Target, the bacterial nucleoid-associated protein Cphy_0047: MAKRGGFPGGNMPGNMNNLMKQAQRMQKQMEDKTKEMEEKQWEATAGGGAVTVTVSGKKEVVSVKLSKEVVDPDDIEMLEDLIVAATNEALRKMEEESASAMNSIAGGLGNFGGLGGLF

Starting binder, a nanobody (VHH): QVQLVESGGGLVQAGGSLRLSCAASGFTFSYYAMGWYRQAPGKEREFVAAIRSIRGRTYYADSVKGRFTISRDNAKNTVYLQMNSLKPEDTAVYYCAVGAVRLTGSGAYVDYWGQGTQVTVSS

Predicted complex (target, then binder):
């Protein structure tokens, strides 16, 4: 954000002080939301439920659950495909919810006019 | 919001060729194995072909091996079935399928189905 030099009086104007306070509140909101999201988990399935993967907001795989029917030594690539699909879908859900939450906070900042560049 | 739209079906004479397409949306296409199934009137749905997401390995039912080729284009979110040397017994509604498929199953592990496209092979 470009700083305007040349304000009379040499003091930072009240608009600028309020903008800095709003930016600090937004940063706090984002920090709080990030911690909240880290404690959440997301689950996705593949193969009609034959594989279920759970991930956390810390970007860790928490669990993988397989049905016995999907374990076929003659078609290991099927199991690999299902694990890839379920894992990536669970990660996608986590990233989408996290991005939506952060965009909501940033969108509120956009209504204050001009703080969007801070983040 | 998953959508699978099959196209390319139609009427063709025996010995002819058709290329089916399935345009996919509403999910991350590259994460999933894709396949084709078919159902003739009065018969159960049967497996035709599958292509894996990893390494692109392909599988075919014995009845179509050597005549049909499955392929995918992850940039276009589309899976294809090139059908050559068509026979009257290939007449069926062809369904696009998302998810890993088993060669011996009727689609027990399919996550999503398309609406189907008719293929009719005349003598």
């Amino acid at each position: 954000m470009a700083k305007r030099g040349g304000f009379p009086g040499g003091n930072m104007p009240g608009n600028m002080n309020n903008l800095m306070k709003q930016a600090q509140r937004m940063q706090k909101q984002m920090e709080d939301k990030t911690k909240e999201m880290e404690e959440k988990q997301w689950e996705a399935t593949a193969g009609g439920g034959a594989v279920t993967v759970t991930v956390s907001g810390k970007k860790e795989v928490v669990s993988v659950k397989l049905s016995k029917e999907v374990v076929d030594p003659d078609d290991i690539e099927m199991l690999e495909d299902l694990i890839v699909a379920a894992t990536n879908e669970a990660l996608r859900k986590m990233e989408e919810e996290s991005a939506s939450a952060m965009n909501s906070i940033a969108g509120g900042l956009g209504n204050f006019g001009g703080l969007g560049g801070l983040f | 919001q998953v959508q699978l739209v099959e196209s390319g079906g139609g009427l063709v004479q025996a010995g002819g060729s058709l290329r089916l397409s399935c345009a996919a949306s509403g999910f991350t296409f590259s994460y999933y194995a894709m396949g084709w199934y078919r159902q003739a009137p009065g018969k159960e749905r049967e497996f035709v072909a599958a292509i894996r997401s990893i390494r692109g390995r392909t599988y075919y039912a014995d009845s179509v091996k050597g005549r049909f080729t499955i392929s995918r284009d992850n940039a276009k979110n589309t899976v294809y079935l090139q059908m050559n040397s068509l026979k009257p017994e290939d007449t069926a509604v062809y369904y696009c399928a998302v998810g890993a498929v088993r060669l011996t199953g009727s689609g027990a592990y399919v996550d999503y189905w398309g609406q189907g496209t008719q293929v009719t092979v005349s003598s």

The target site comprised helical residues between Glu69 and Arg92, together with Ala46, Gly47, Gly48, Ala50, Asp72 and Asp75 from strands and loops. It was rich in acidic side chains, interspersed with nonpolar ones such as Val70, Met78 and Leu82. All structures and outcomes were model predictions, and experiments might show different effects on binding. Numbering is sequential along each chain rather than by an antibody scheme, and every change was made in the binder. The starting design, which had no reliable pose on the target, served as the initial running best.

Round 1 changed Tyr32 to Phe (CDR1), Ile54 to Lys and Arg57 to Ser (CDR2), and Ala100 to Ser (CDR3), which together reduced predicted binding. Neither design was placed with confidence, so contacts could not explain the decline.

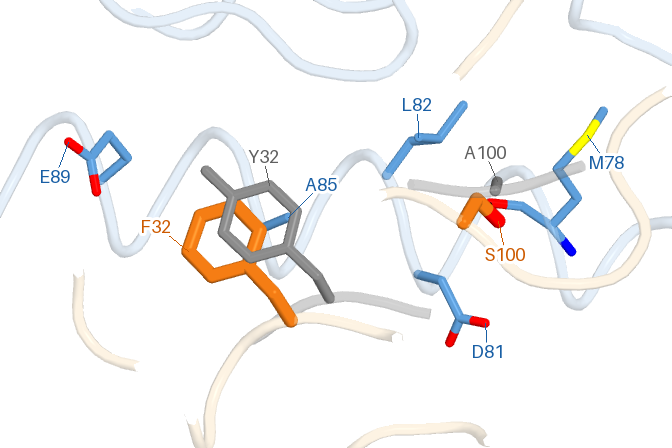
Ala100 to Ser and Tyr32 to Phe with target Met78, Asp81, Leu82, Ala85 and Glu89 (old side chains gray, new orange, target residues blue). Here and below, any dashes link polar atoms that lie close in one sampled model; the text follows the consensus of the predictions, so the two can differ.

In round 2, introducing Thr28 to Trp and Ala33 to Arg (CDR1), Arg55 to Lys (CDR2) and Tyr109 to Ser (CDR3) gave a decline in computed binding. The pose stayed uncertain, and no single change could be blamed.

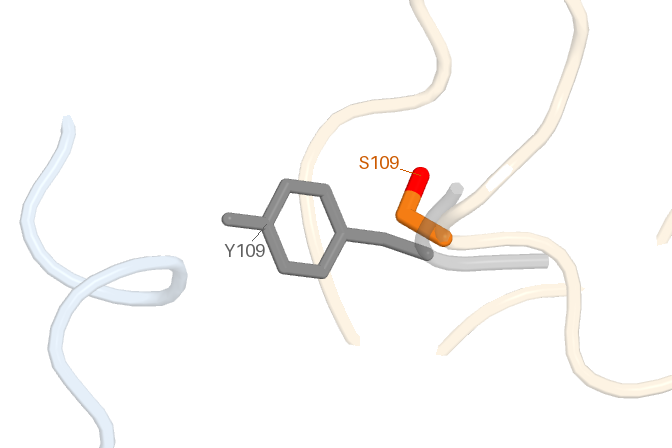
Tyr109 to Ser, with the old binder overlaid on the new pose and no target residue close enough to draw.

Round 3 combined Thr28 to Glu, Ile54 to Lys, Arg55 to Asp and, in CDR3, Arg102 to Trp, and was predicted to be worse than the running best. The added negative charge may have suited the acidic site poorly, but no dependable contacts supported this.

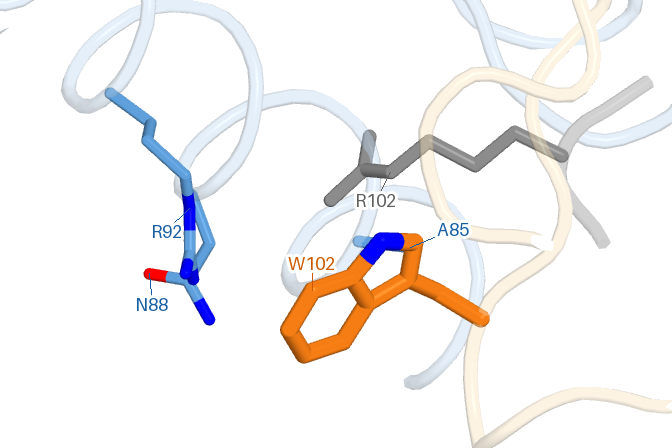
Arg102 to Trp, overlaid likewise, with target Ala85, Asn88 and Arg92.

The round 4 variant, Val101 to Tyr in CDR3, was predicted to associate less readily than the running best. The larger, aromatic side chain did not settle the pose.

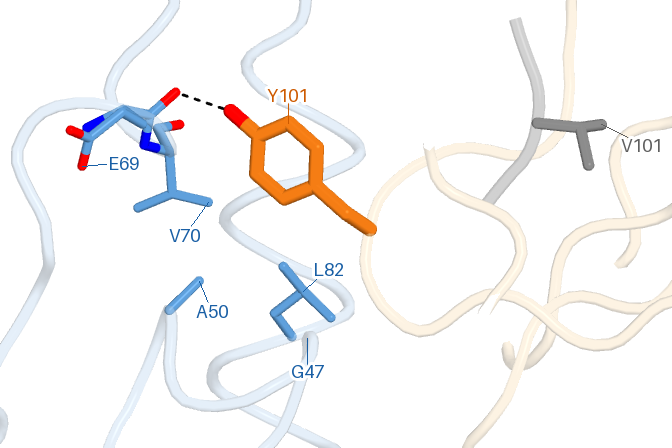
Overlay of Val101 to Tyr with target Gly47, Ala50, Glu69, Val70 and Leu82.

In round 5, the effect of Ala100 to Ser alone was to reduce predicted binding. The added hydroxyl was thus unfavorable without the other round 1 changes, although its surroundings remained undefined.

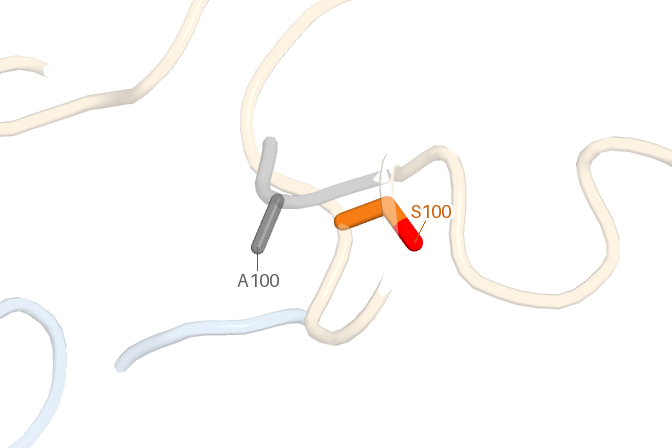
Overlay of Ala100 to Ser, with no target residue close enough to draw.

Introducing Arg102 to Trp by itself in round 6 brought a decline in modelled binding. A flexible cation had given way to a bulky neutral ring, again without a trustworthy pose.

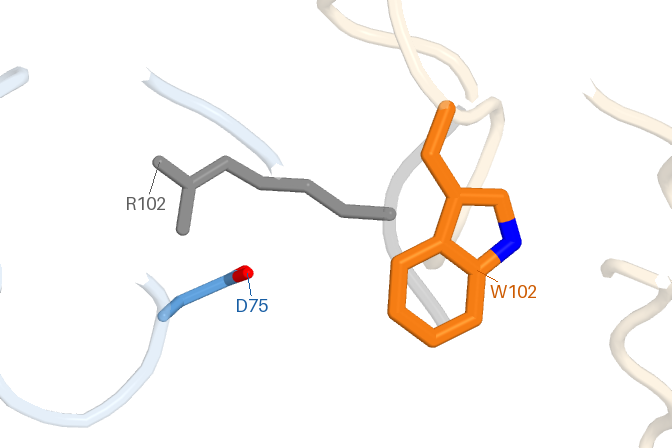
Overlay of Arg102 to Trp with target Asp75.

In round 7, Arg102 to His was predicted to be worse than the running best. Histidine is shorter than arginine and mostly uncharged at neutral pH, but no contacts could be assigned.

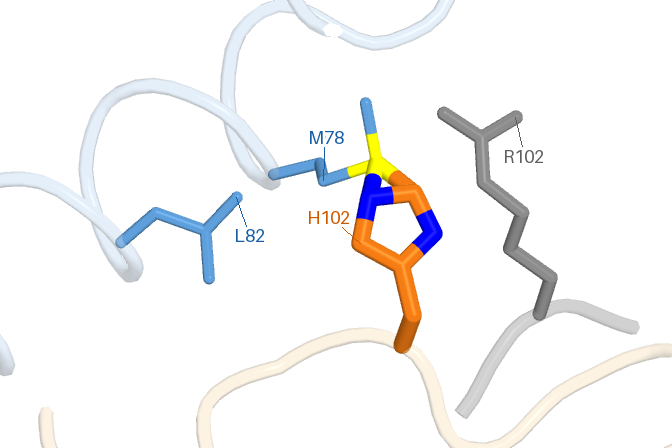
Overlay of Arg102 to His with target Met78 and Leu82.

The round 8 variant, Tyr32 to Asp, was expected to associate less readily. Replacing an aromatic ring with a carboxylate might have introduced repulsion from the acidic target, though the placement was too uncertain to tell.

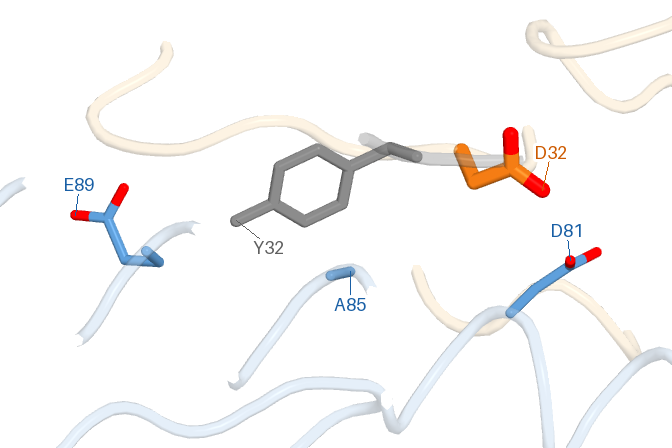
Tyr32 to Asp with target Asp81, Ala85 and Glu89.

In round 9, Arg102 to Asp reduced predicted binding, and the pose was still unresolved. Trp, His and Asp had all fared worse than Arg, suggesting that a long, positive side chain was useful here.

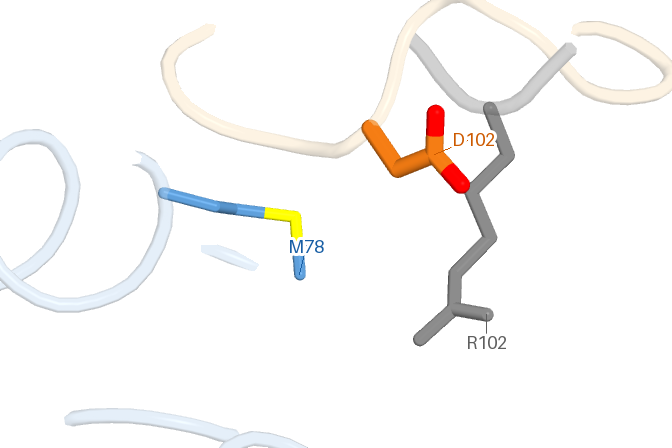
Overlay of Arg102 to Asp with target Met78.

Round 10 introduced Asp111 to Ser in CDR3 and gave a decline in computed binding. No reliable contacts explained it, but removing negative charge was evidently not enough to help.

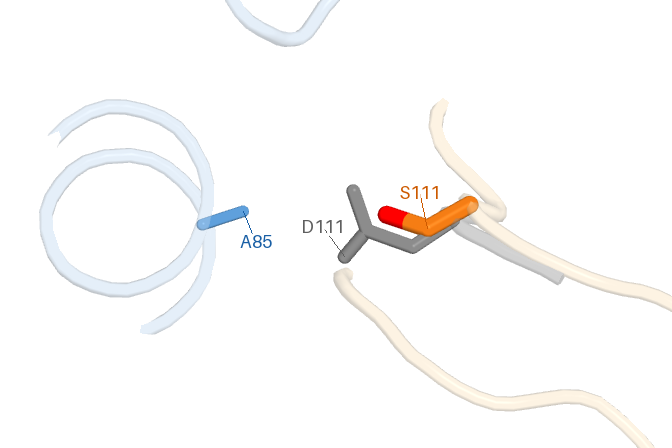
Overlay of Asp111 to Ser with target Ala85.

In round 11, Ala100 to Arg was predicted to be worse than the running best, with no settled pose. Both Ser and Arg exceed Ala in size and polarity, and either property might have been unwelcome.

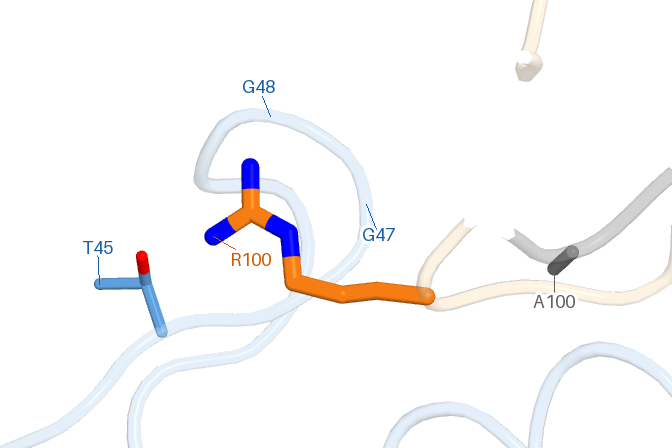
Overlay of Ala100 to Arg with target Thr45, Gly47 and Gly48.

The round 12 variant, Tyr59 to Arg in CDR2, was predicted to associate more readily and became the running best. Whereas the Tyr59 design had lacked a defined pose, Arg59 formed salt bridges with target Asp75 and Glu77 and also lay against Glu77. A positive group able to reach these neighboring carboxylates probably helped fix the binder's orientation.

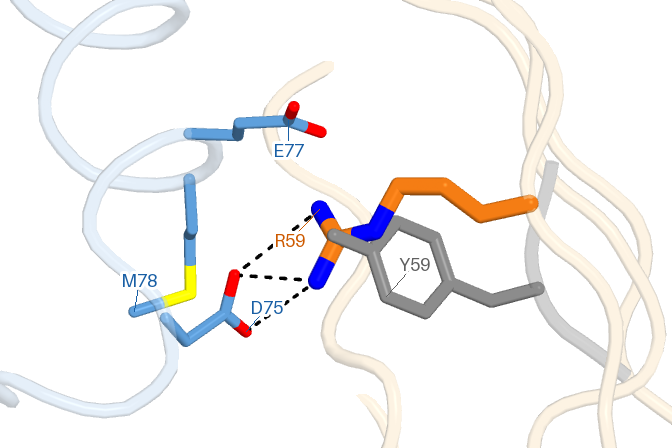
Tyr59 to Arg with target Asp75, Glu77 and Met78.

In round 13, Ala100 to Gly greatly boosted predicted binding and was carried forward. Ala100 had packed against target Met78 and Leu82, whereas Gly100 only grazed them, and binder Tyr109 also stopped packing against target Glu69. The lost contacts did not themselves explain the gain. Removing the methyl group may have relieved crowding or allowed a better loop conformation, consistent with the earlier declines for Ser and Arg.

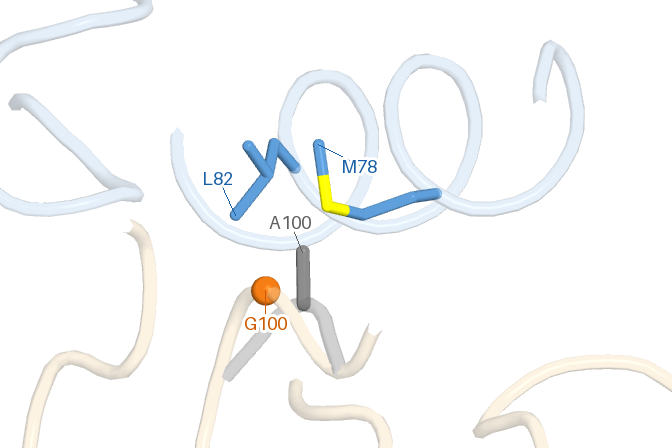
Ala100 to Gly with target Met78 and Leu82.

Round 14 introduced Thr28 to Leu and, in CDR3, Gly99 to Tyr, Gly100 to Glu and Tyr109 to Phe, and gave a steep decline in modelled binding. Previously, Thr28 had brushed target Glu89 and Arg92, Gly99 had brushed Leu82, and Gly100 had brushed Met78 and Leu82. Tyr109 had rested on target Gly47, Ala50, Val70 and Met78, with a hydrogen bond to the Glu69 backbone. The variant could no longer be placed reliably. Crowding at the former glycines was a plausible cause, but this round did not separate the changes.

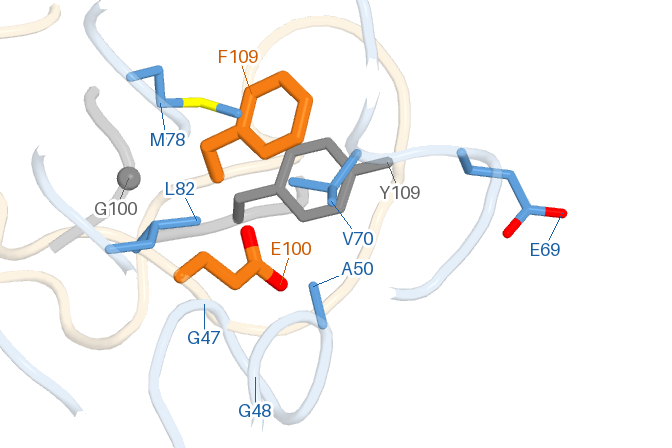
Tyr109 to Phe and Gly100 to Glu, laid onto the earlier design's pose, with target Gly47, Gly48, Ala50, Glu69, Val70, Met78 and Leu82.

Round 15 combined Arg57 to Ile with the CDR3 changes Val101 to Ile, Leu103 to Pro and Tyr109 to Phe; the set was predicted to be better and became the running best. Ile57 gave up the salt bridge from Arg57 to target Glu77 and found no lasting contact. Positions 101 and 103 kept only their marginal contacts with target Met78 and Asp75, respectively. Phe109 lost the hydrogen bond to target Glu69 but packed against that residue, while retaining Gly47, Ala50, Val70 and Met78. Binder Arg102 gained a hydrogen bond to the backbone of target Val70. A nonpolar ring may have suited this largely nonpolar patch, and proline may have stiffened the loop, but no change could be credited individually.

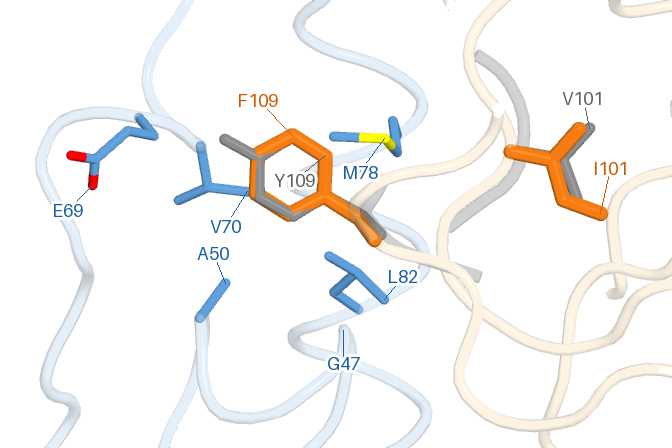
Tyr109 to Phe and Val101 to Ile with target Gly47, Ala50, Glu69, Val70, Met78 and Leu82.

The round 16 variant, Arg52 to Ile in CDR2, was predicted to associate far less readily than the running best. Arg52 had formed salt bridges with target Glu77, Glu80 and Asp81 and packed against Glu77 and Asp81; Ile52 kept only the packing on Asp81. Binder Ser53 gained a hydrogen bond to target Asp81, and binder Ile54 came to rest on target Val84. In CDR1, however, Tyr32 lost its hydrogen bond and packing with target Glu89, and Ala33 lost its packing with target Asp81. Arg52 therefore appeared both to offset the acidic cluster and to help seat the adjacent loop.

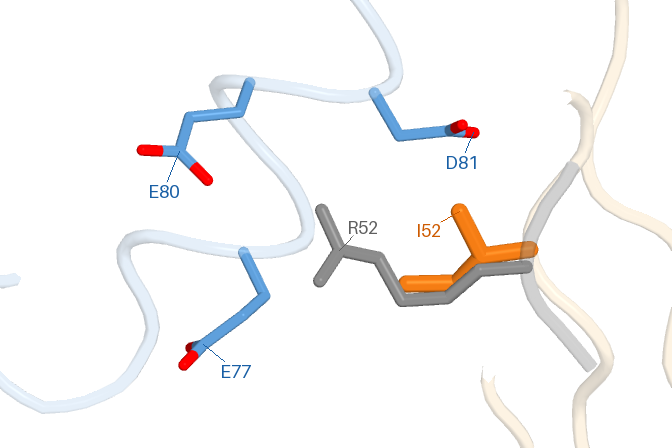
Arg52 to Ile with target Glu77, Glu80 and Asp81.

In round 17, Ile101 to Leu left predicted binding about as it was, and Ile101 was retained. Both isomers made only glancing contact with target Met78, so their branching probably mattered little.

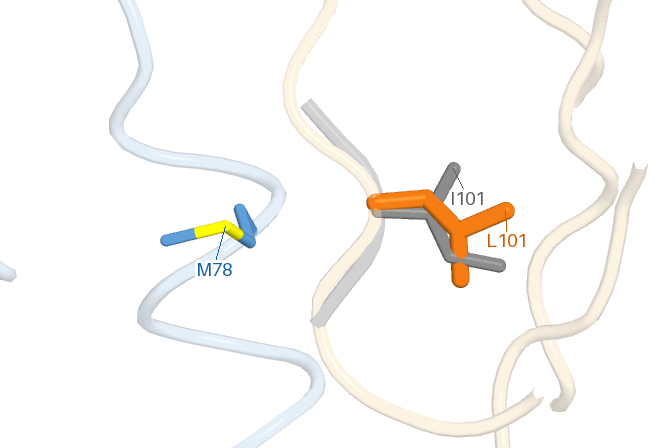
Ile101 to Leu with target Met78.

Introducing Gly99 to Ser in round 18 gave a large decline in computed binding. Gly99 had only just reached target Leu82, yet with Ser the pose became unreliable. As with the Tyr99 variant of round 14, the loop may have needed the small size or backbone freedom of glycine.

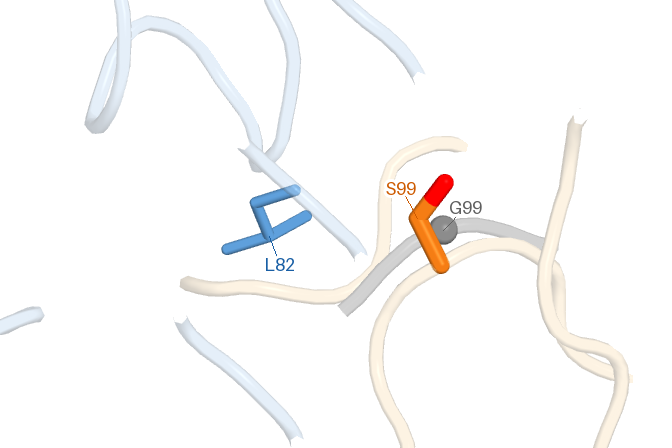
Gly99 to Ser with target Leu82.

The best design overall was that of round 15, carrying Arg57 to Ile, Tyr59 to Arg, Ala100 to Gly, Val101 to Ile, Leu103 to Pro and Tyr109 to Phe. It had a confidently modelled interface and was predicted to bind far better than the start.

Final binder: QVQLVESGGGLVQAGGSLRLSCAASGFTFSYYAMGWYRQAPGKEREFVAAIRSIRGITRYADSVKGRFTISRDNAKNTVYLQMNSLKPEDTAVYYCAVGGIRPTGSGAFVDYWGQGTQVTVSS

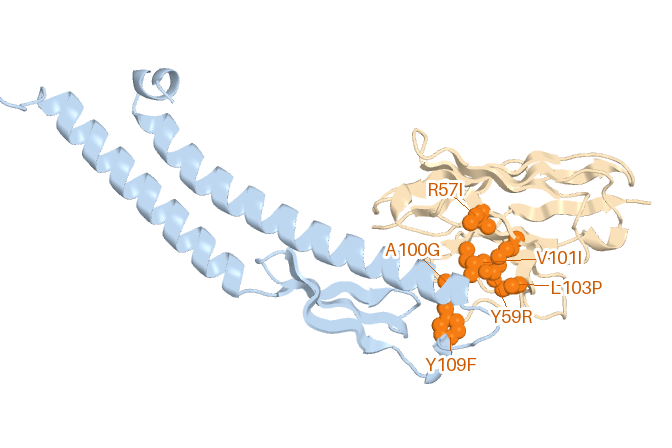
The whole final complex, with the target pale blue, the binder pale orange and side chains differing from the start as orange spheres.

The predictions favored long, positive side chains directed at the target's acidic residues: binder Arg52 at Glu77, Glu80 and Asp81, Arg59 at Asp75 and Glu77, and Arg102 at Asp75, where it also packed on Met78. They favored glycine at binder positions 99 and 100, beside the target's Met78 and Leu82 patch, and position 101 accepted either Ile or Leu.

The modelled interface also relied on aromatic packing, with binder Phe109 over target Gly47, Ala50, Glu69, Val70 and Met78, Tyr31 against Asn88, Glu89 and Arg92, and Tyr32 against Ala85 and Glu89, with a hydrogen bond to the latter. Binder Ala33 packed on target Asp81, and binder Asp111 hydrogen-bonded to the backbone of target Gly47 and Gly48. The predictions disfavored side chains at 99 or 100, loss of arginine at 52 or 102, Asp at 32, Tyr at 101 and Ser at 111, although the single changes at 32, 102 and 111, and Tyr101, were assessed only while the pose was uncertain.